The starting design was a 121-residue nanobody (VHH) against a nuclear transport factor 2 family protein from Actinomycetes.

Target sequence: MTVAEHTTGRFPAEAAVARYFAAIAGRDALAWAENFAADGRSEDPVGGEPVVGREALRAFQQGIFDAFPVMSLRPVTHYYGGHQAAVTWTGHVEADGRGADFDGVNTYEVGADGLIIRQKAFWDMAGVQQQLSQA

Starting nanobody: QVQLQESGGGLVQPGGSLRLSCAASGFTFSSKYMYWVRQAPEKGLEWVSTIAHDGSQKYYKESVKGRFTVSRDNAKNTLYLQMNSLKPEDAAQYYCATSHNPLMIFGKAYRGQGTQVTVSS

This is the structural model for those sequences.
């Protein structure tokens, strides 16, 4: 039995996850933030201060877009359980002749209204910082 | 307003030691990843070390592993870098840093004015 068996039907979290990655692909920080509950939170990466509330979330995501003219985050494997999801992804950023390739896992908790209550990201921040350290 | 002030730099001989400090204010220090970065003459900023908000995870650039130790005192809002077995290639202006997103450590990050480490042969 594989964990992928949970991805064959409709789950409450599917649309929220799809909107999450679509907003990043479209570089639309407002749409990204509006996909969260009004007091929703993002921990990215886990270990730092959560970003709480839609305006803070919008500013957080807009800051990333402003810092990295080239940015992509592509989902790879989706796992769903009720109102929760775990999604592996690959990412790439470039700015000012510096770049990094990395991967990680996001988790999502989604409310009855279909909006993200809590999102967490697990990725190797130190590895990315080392790649961005090119002289 | 975020304020970071580095201290503890100086001139040492190869093999010597220094301890850098970074006093932080204007934000919730205990909730943030903290970073050390450095810049040698005619080089770009280079990541040195990262420490998690509670000190439970510590990461180092490969060339400094085993020689440098990052630590933090959240009660005193202070970040430290213990540098042992210093080499000429470690000479640089050292900065402590933080940001809302660790991807932004070299762009729109908060950094202090830095402290100079000079290693003379």
């Amino acid at each position: 039995m594989t964990v992928a068996e949970h991805t064959t039907g409709r789950f409450p979290a599917e649309a929220a996850v799809a909107r999450y990655f679509a907003a990043i692909a479209g570089r639309d920080a407002l749409a990204w933030a509006e996909n969260f509950a009004a007091d929703g939170r993002s921990e990215d990466p886990v270990g730092g201060e959560p970003v709480v509330g839609r305006e803070a979330l919008r500013a957080f995501q807009q800051g990333i877009f402003d810092a990295f003219p080239v940015m992509s985050l592509r989902p790879v494997t989706h796992y769903y359980g009720g109102h929760q999801a775990a999604v592996t992804w690959t990412g790439h950023v470039e700015a000012d002749g510096r770049g990094a390739d990395f991967d990680g896992v996001n988790t999502y908790e989604v409310g009855a209204d279909g909006l993200i209550i809590r999102q967490k990201a697990f990725w190797d921040m130190a590895g990315v910082q080392q790649q961005l350290s090119q002289a | 307003q975020v304020q970071l002030q580095e201290s503890g730099g100086g001139l040492v001989q190869p093999g010597g030691s220094l301890r850098l400090s970074c006093a932080a204010s204007g934000f919730t220090f205990s909730s943030k990843y903290m970073y050390w970065v450095r810049q040698a003459p005619e080089k770009g900023l280079e990541w040195v070390s990262t420490i998690a908000h509670d000190g439970s995870q510590k990461y180092y650039k490969e060339s400094v592993k085993g020689r440098f130790t990052v630590s933090r005192d959240n009660a005193k809002n202070t970040l430290y870098l213990q540098m042992n077995s210093l080499k000429p290639e470690d000479a640089a202006q050292y900065y402590c840093a933080t940001s809302h997103n660790p991807l932004m450590i070299f762009g729109k990050a908060y950094r202090g004015q830095g402290t100079q480490v000079t290693v003379s042969s």

All complexes were modelled and all outcomes predicted; nothing was measured. Numbering is sequential along each chain and follows no antibody scheme.

The nanobody's CDR3 lay against a largely hydrophobic surface, with N101 on target F60 and I64, P102 on target P45, W123 and M125, and L103 among target F68, F102, W123 and V128. CDR1 and CDR2 met the target's G47–E49 loop, while several binder residues, including framework W47, gathered around Q129 on a target helix.

## T50H

Adding T50H was predicted to make little difference to binding. In CDR2, threonine had rested on target M125 and hydrogen-bonded to Q129. Histidine kept only the M125 contact, which suggests that the hydrogen bond was dispensable. The starting design remained the current lead.

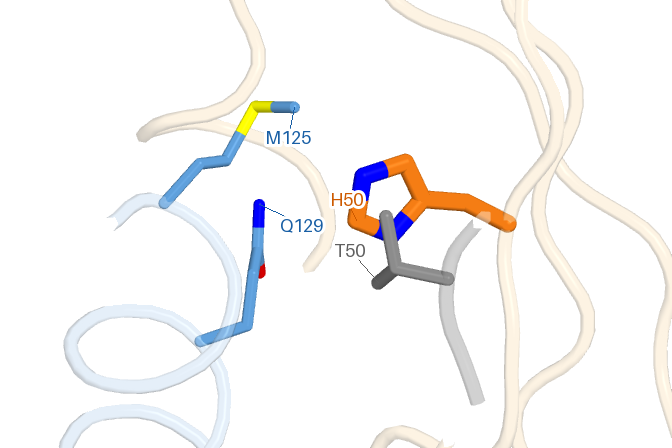
T50H beside target M125 and Q129, with the old side chain gray, the new one orange and target residues blue. Throughout, dashed lines are the polar contacts of just the one model drawn; the text counts only contacts that most of the models share.

## Y35H

With Y35H, predicted recognition of the target continued essentially unaltered. The CDR1 tyrosine had leaned on target Q129, whereas histidine found no lasting partner. Binder K32 lost its salt bridge to target E49, but binder H53 and Q57 gained contacts on the same loop, perhaps compensating. The mutation was not kept.

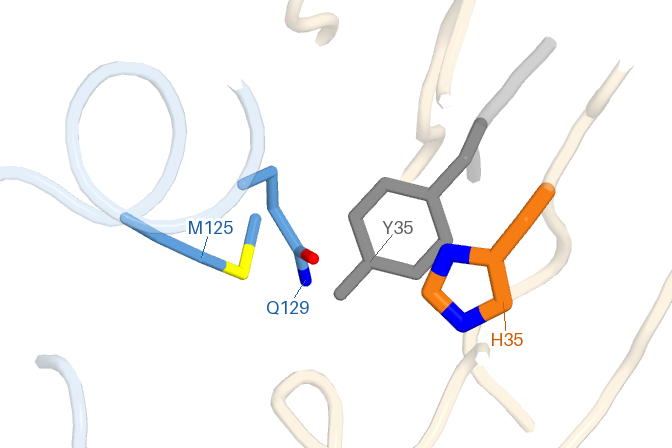
Y35H with target M125 and Q129.

## N101H

Edited by N101H, the nanobody was expected to bind more strongly. Histidine preserved this CDR3 position's packing on target F60 and I64, reached W123 and hydrogen-bonded to the D44 backbone. A ring with polar nitrogens plausibly suits a site where aromatic side chains adjoin exposed backbone. Elsewhere, binder K108 gained target A67, while binder P102 and L103 lost target W123 and V128, respectively. This design became the current lead.

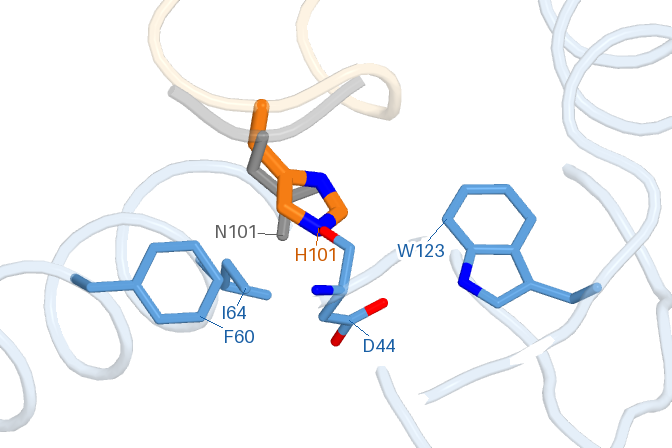
N101H with target D44, F60, I64 and W123.

## I105F

Swapping in I105F left a far weaker predicted binder than the current lead. The CDR3 isoleucine had packed against target Q129, which phenylalanine only grazed. Binder H101 lost target D44 and W123, and framework L45 lost its backbone hydrogen bond to target R98. The bulkier ring may have disturbed the seating of the loop.

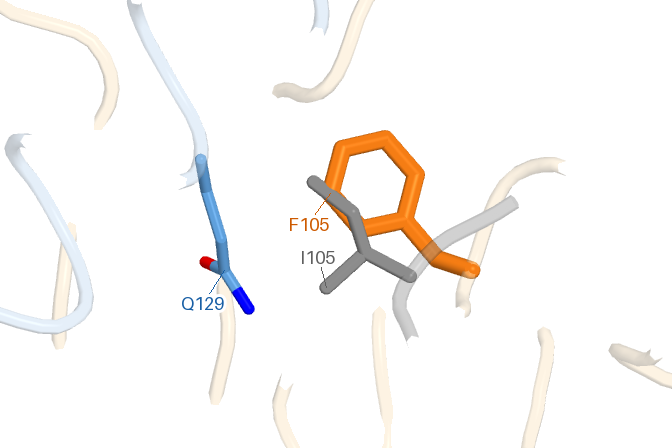
I105F with target Q129.

## Y59F

What Y59F did to predicted binding was leave it about as it was. Both rings lay on target M125 and A126, so the hydroxyl of this CDR2 tyrosine apparently contributed little. The current lead kept tyrosine.

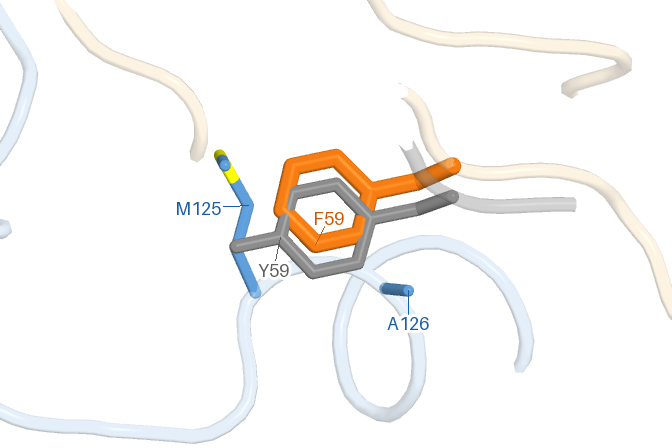
Y59F with target M125 and A126.

## A52Y

The computed binding verdict on A52Y was steady. In CDR2, alanine had scarcely reached target G47, while tyrosine covered G47, G48 and M125. However, binder Y33 lost target G48, binder M104 lost target I64, and the bond from H101 to target D44 disappeared. Gains and losses may have cancelled, and the mutation was set aside.

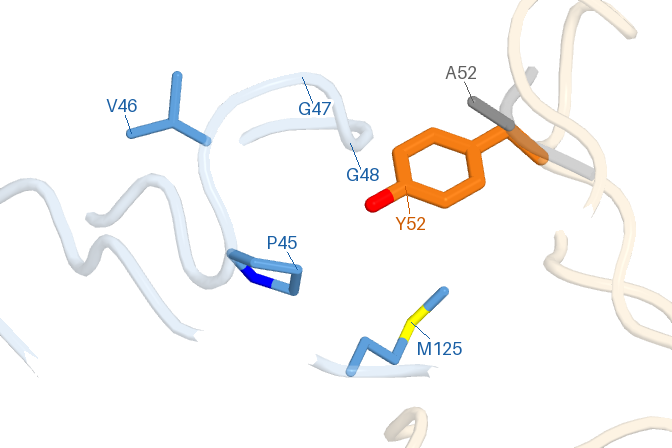
A52Y with target P45, V46, G47, G48 and M125.

## K108S

Adding K108S made modelled binding neither tighter nor weaker. The CDR3 lysine had rested against target A67, and the shorter serine hardly reached it. That contact seemed to matter little, and lysine stayed.

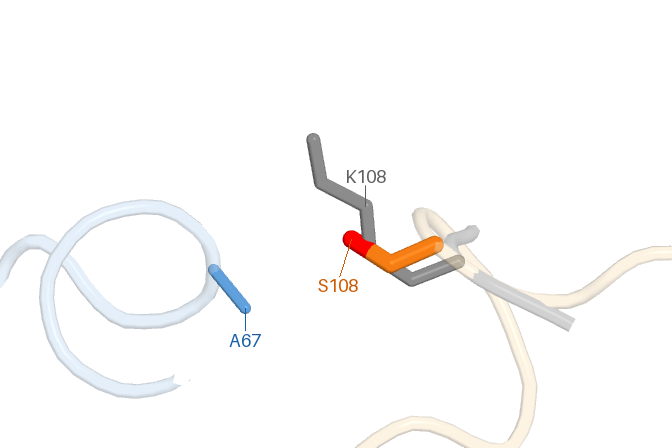
K108S with target A67.

## P102V

With P102V, predicted recognition deteriorated sharply. The CDR3 proline had sat against target P45 and M125, its backbone hydrogen-bonded to Q129. The valine design could not be placed reliably on the target, so its contacts are unknown. Proline restricts the backbone and may have held the loop in its binding shape.

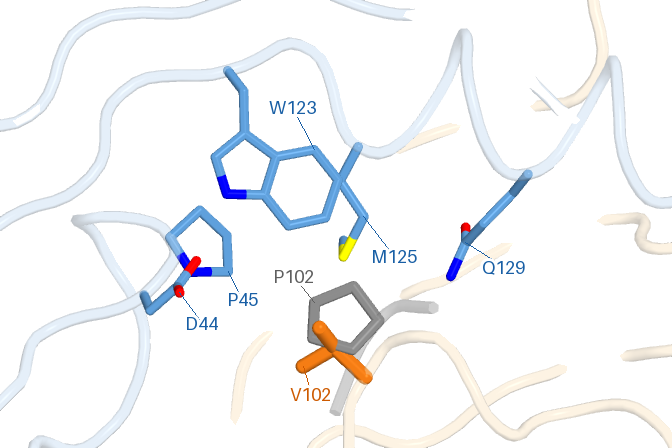
P102V with target D44, P45, W123, M125 and Q129.

## I105Y

Carrying I105Y, the nanobody was expected to bind far less strongly. Tyrosine left isoleucine's place on target Q129 for F68, A95 and D96. Hydrogen bonds from binder L45, W47 and H101 to target R98, S133 and D44, respectively, were lost. Together with I105F, this suggests that an aromatic ring fits poorly here, even when it finds new partners.

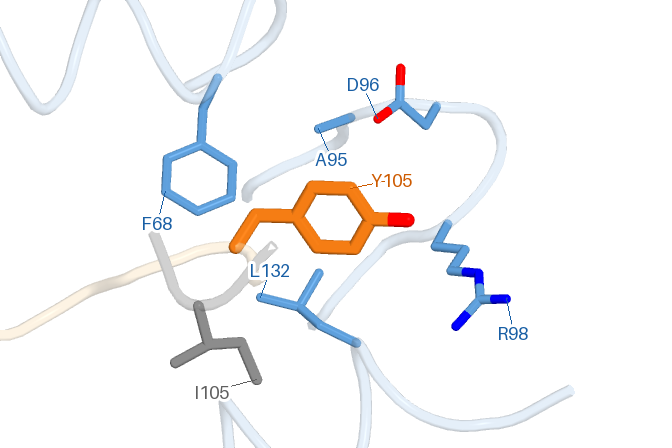
I105Y, with the old binder laid onto the new pose, near target F68, A95, D96, R98 and L132.

## S31G

Swapping in S31G left an about equally good binder in the prediction. The CDR1 serine had touched target E49, and glycine gave up most of that contact with no evident penalty. The current lead was unchanged.

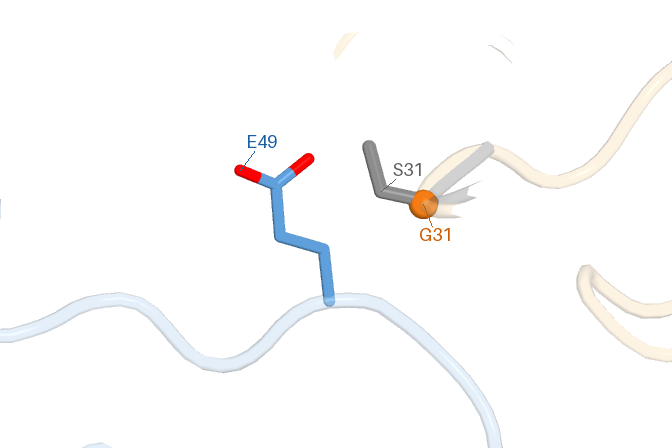
S31G with target E49.

## L103Q

What L103Q did to predicted binding was weaken it greatly. In the current lead, this CDR3 leucine nestled against target F68 and W123. The glutamine design yielded no trustworthy complex. A likely reason is the cost of burying a polar amide among hydrophobic side chains.

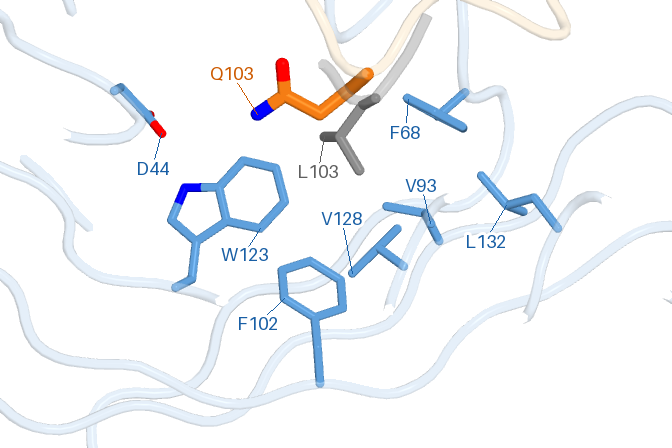
L103Q with target F68, V93, F102, W123, V128 and L132.

## Y35N

The computed verdict on Y35N was that binding worsened. The current lead's tyrosine only brushed target Q129, as did asparagine, so direct contacts do not explain the result. Binder W47 and T50 lost their hydrogen bonds to target Q129, and binder K108 left target A67. Since histidine was tolerated in the starting design, a ring at this CDR1 position may support its neighbours.

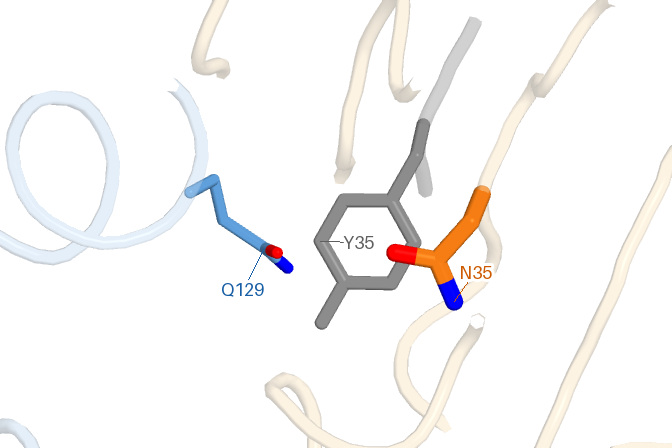
Y35N with target Q129.

## L103F

Adding L103F was predicted to make binding much weaker. Phenylalanine retained leucine's contacts with target F68 and W123 and added I64 and V128. Its neighbours suffered, however: binder H101 lost target D44 and W123, and binder M104 lost target I64. Read alongside L103Q, the site appears to select for size and shape as well as hydrophobicity.

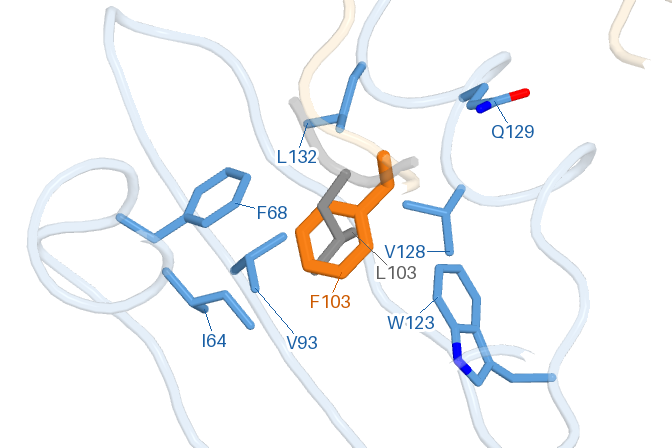
L103F with target I64, F68, V93, W123 and V128.

## Y59L

With Y59L, predicted recognition improved. Leucine lay on target M125 and A126 just as tyrosine had, so the contacts alone do not account for the gain. Because phenylalanine had changed little, a smaller, branched aliphatic side chain may fit this stretch of helix better than a flat ring. The design, carrying N101H and Y59L, became the current lead.

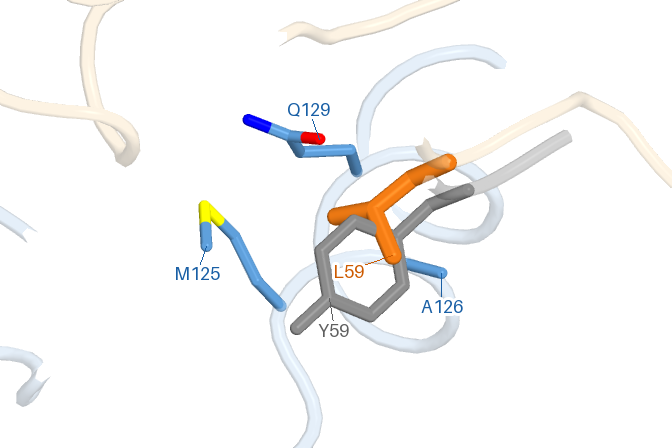
Y59L with target M125, A126 and Q129.

## G107I

Edited by G107I, the current lead was expected to bind more strongly. The CDR3 glycine had made no persistent contact, whereas isoleucine reached target A67, F68 and A95, and neighbouring binder K108 gained target D66. The added side chain probably covered hydrophobic surface that had gone unused. The mutation was kept.

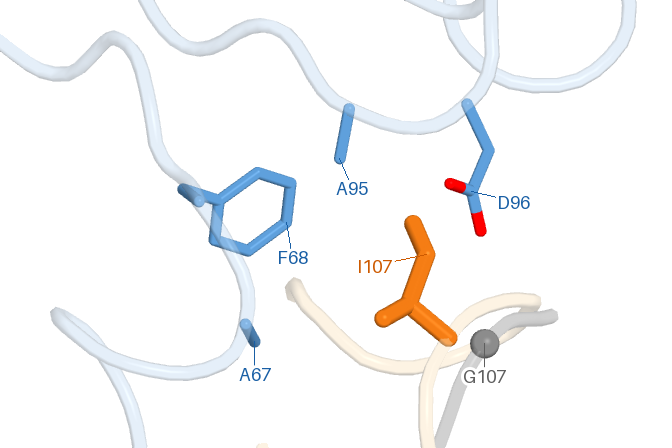
G107I with target A67, F68, A95 and D96.

## The best design and the target's preferences

The best design combined Y59L, N101H and G107I. Its predicted binding was far better than that of the start, and its interface was modelled with confidence.

Final sequence: QVQLQESGGGLVQPGGSLRLSCAASGFTFSSKYMYWVRQAPEKGLEWVSTIAHDGSQKLYKESVKGRFTVSRDNAKNTLYLQMNSLKPEDAAQYYCATSHHPLMIFIKAYRGQGTQVTVSS

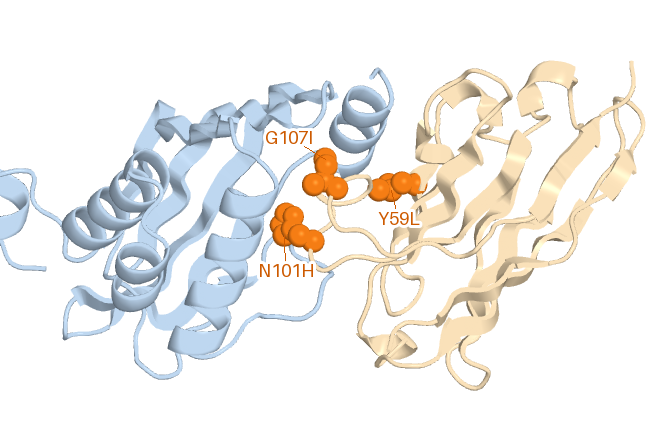
The whole final complex, with the target pale blue, the binder pale orange and the side chains from Y59L, N101H and G107I as orange spheres.

The predictions favor a binder whose CDR3 closely fits the hydrophobic surface around target F68 and W123. That means histidine at binder position 101 for both packing and hydrogen bonding, proline at 102, leucine at 103, isoleucine at 105 against target Q129, and isoleucine at 107 against target A67, F68 and A95. Outside CDR3, they favor leucine over an aromatic residue at 59, and a ring over asparagine at 35. Binder positions 31, 50, 52 and 108 were indifferent to the mutations tried.

The changes to avoid are valine in place of P102, a polar amide at 103, and aromatic rings at 103 or 105. Extra contact was no guarantee of better predicted binding, particularly where a larger side chain cost its neighbours their own hold on the target.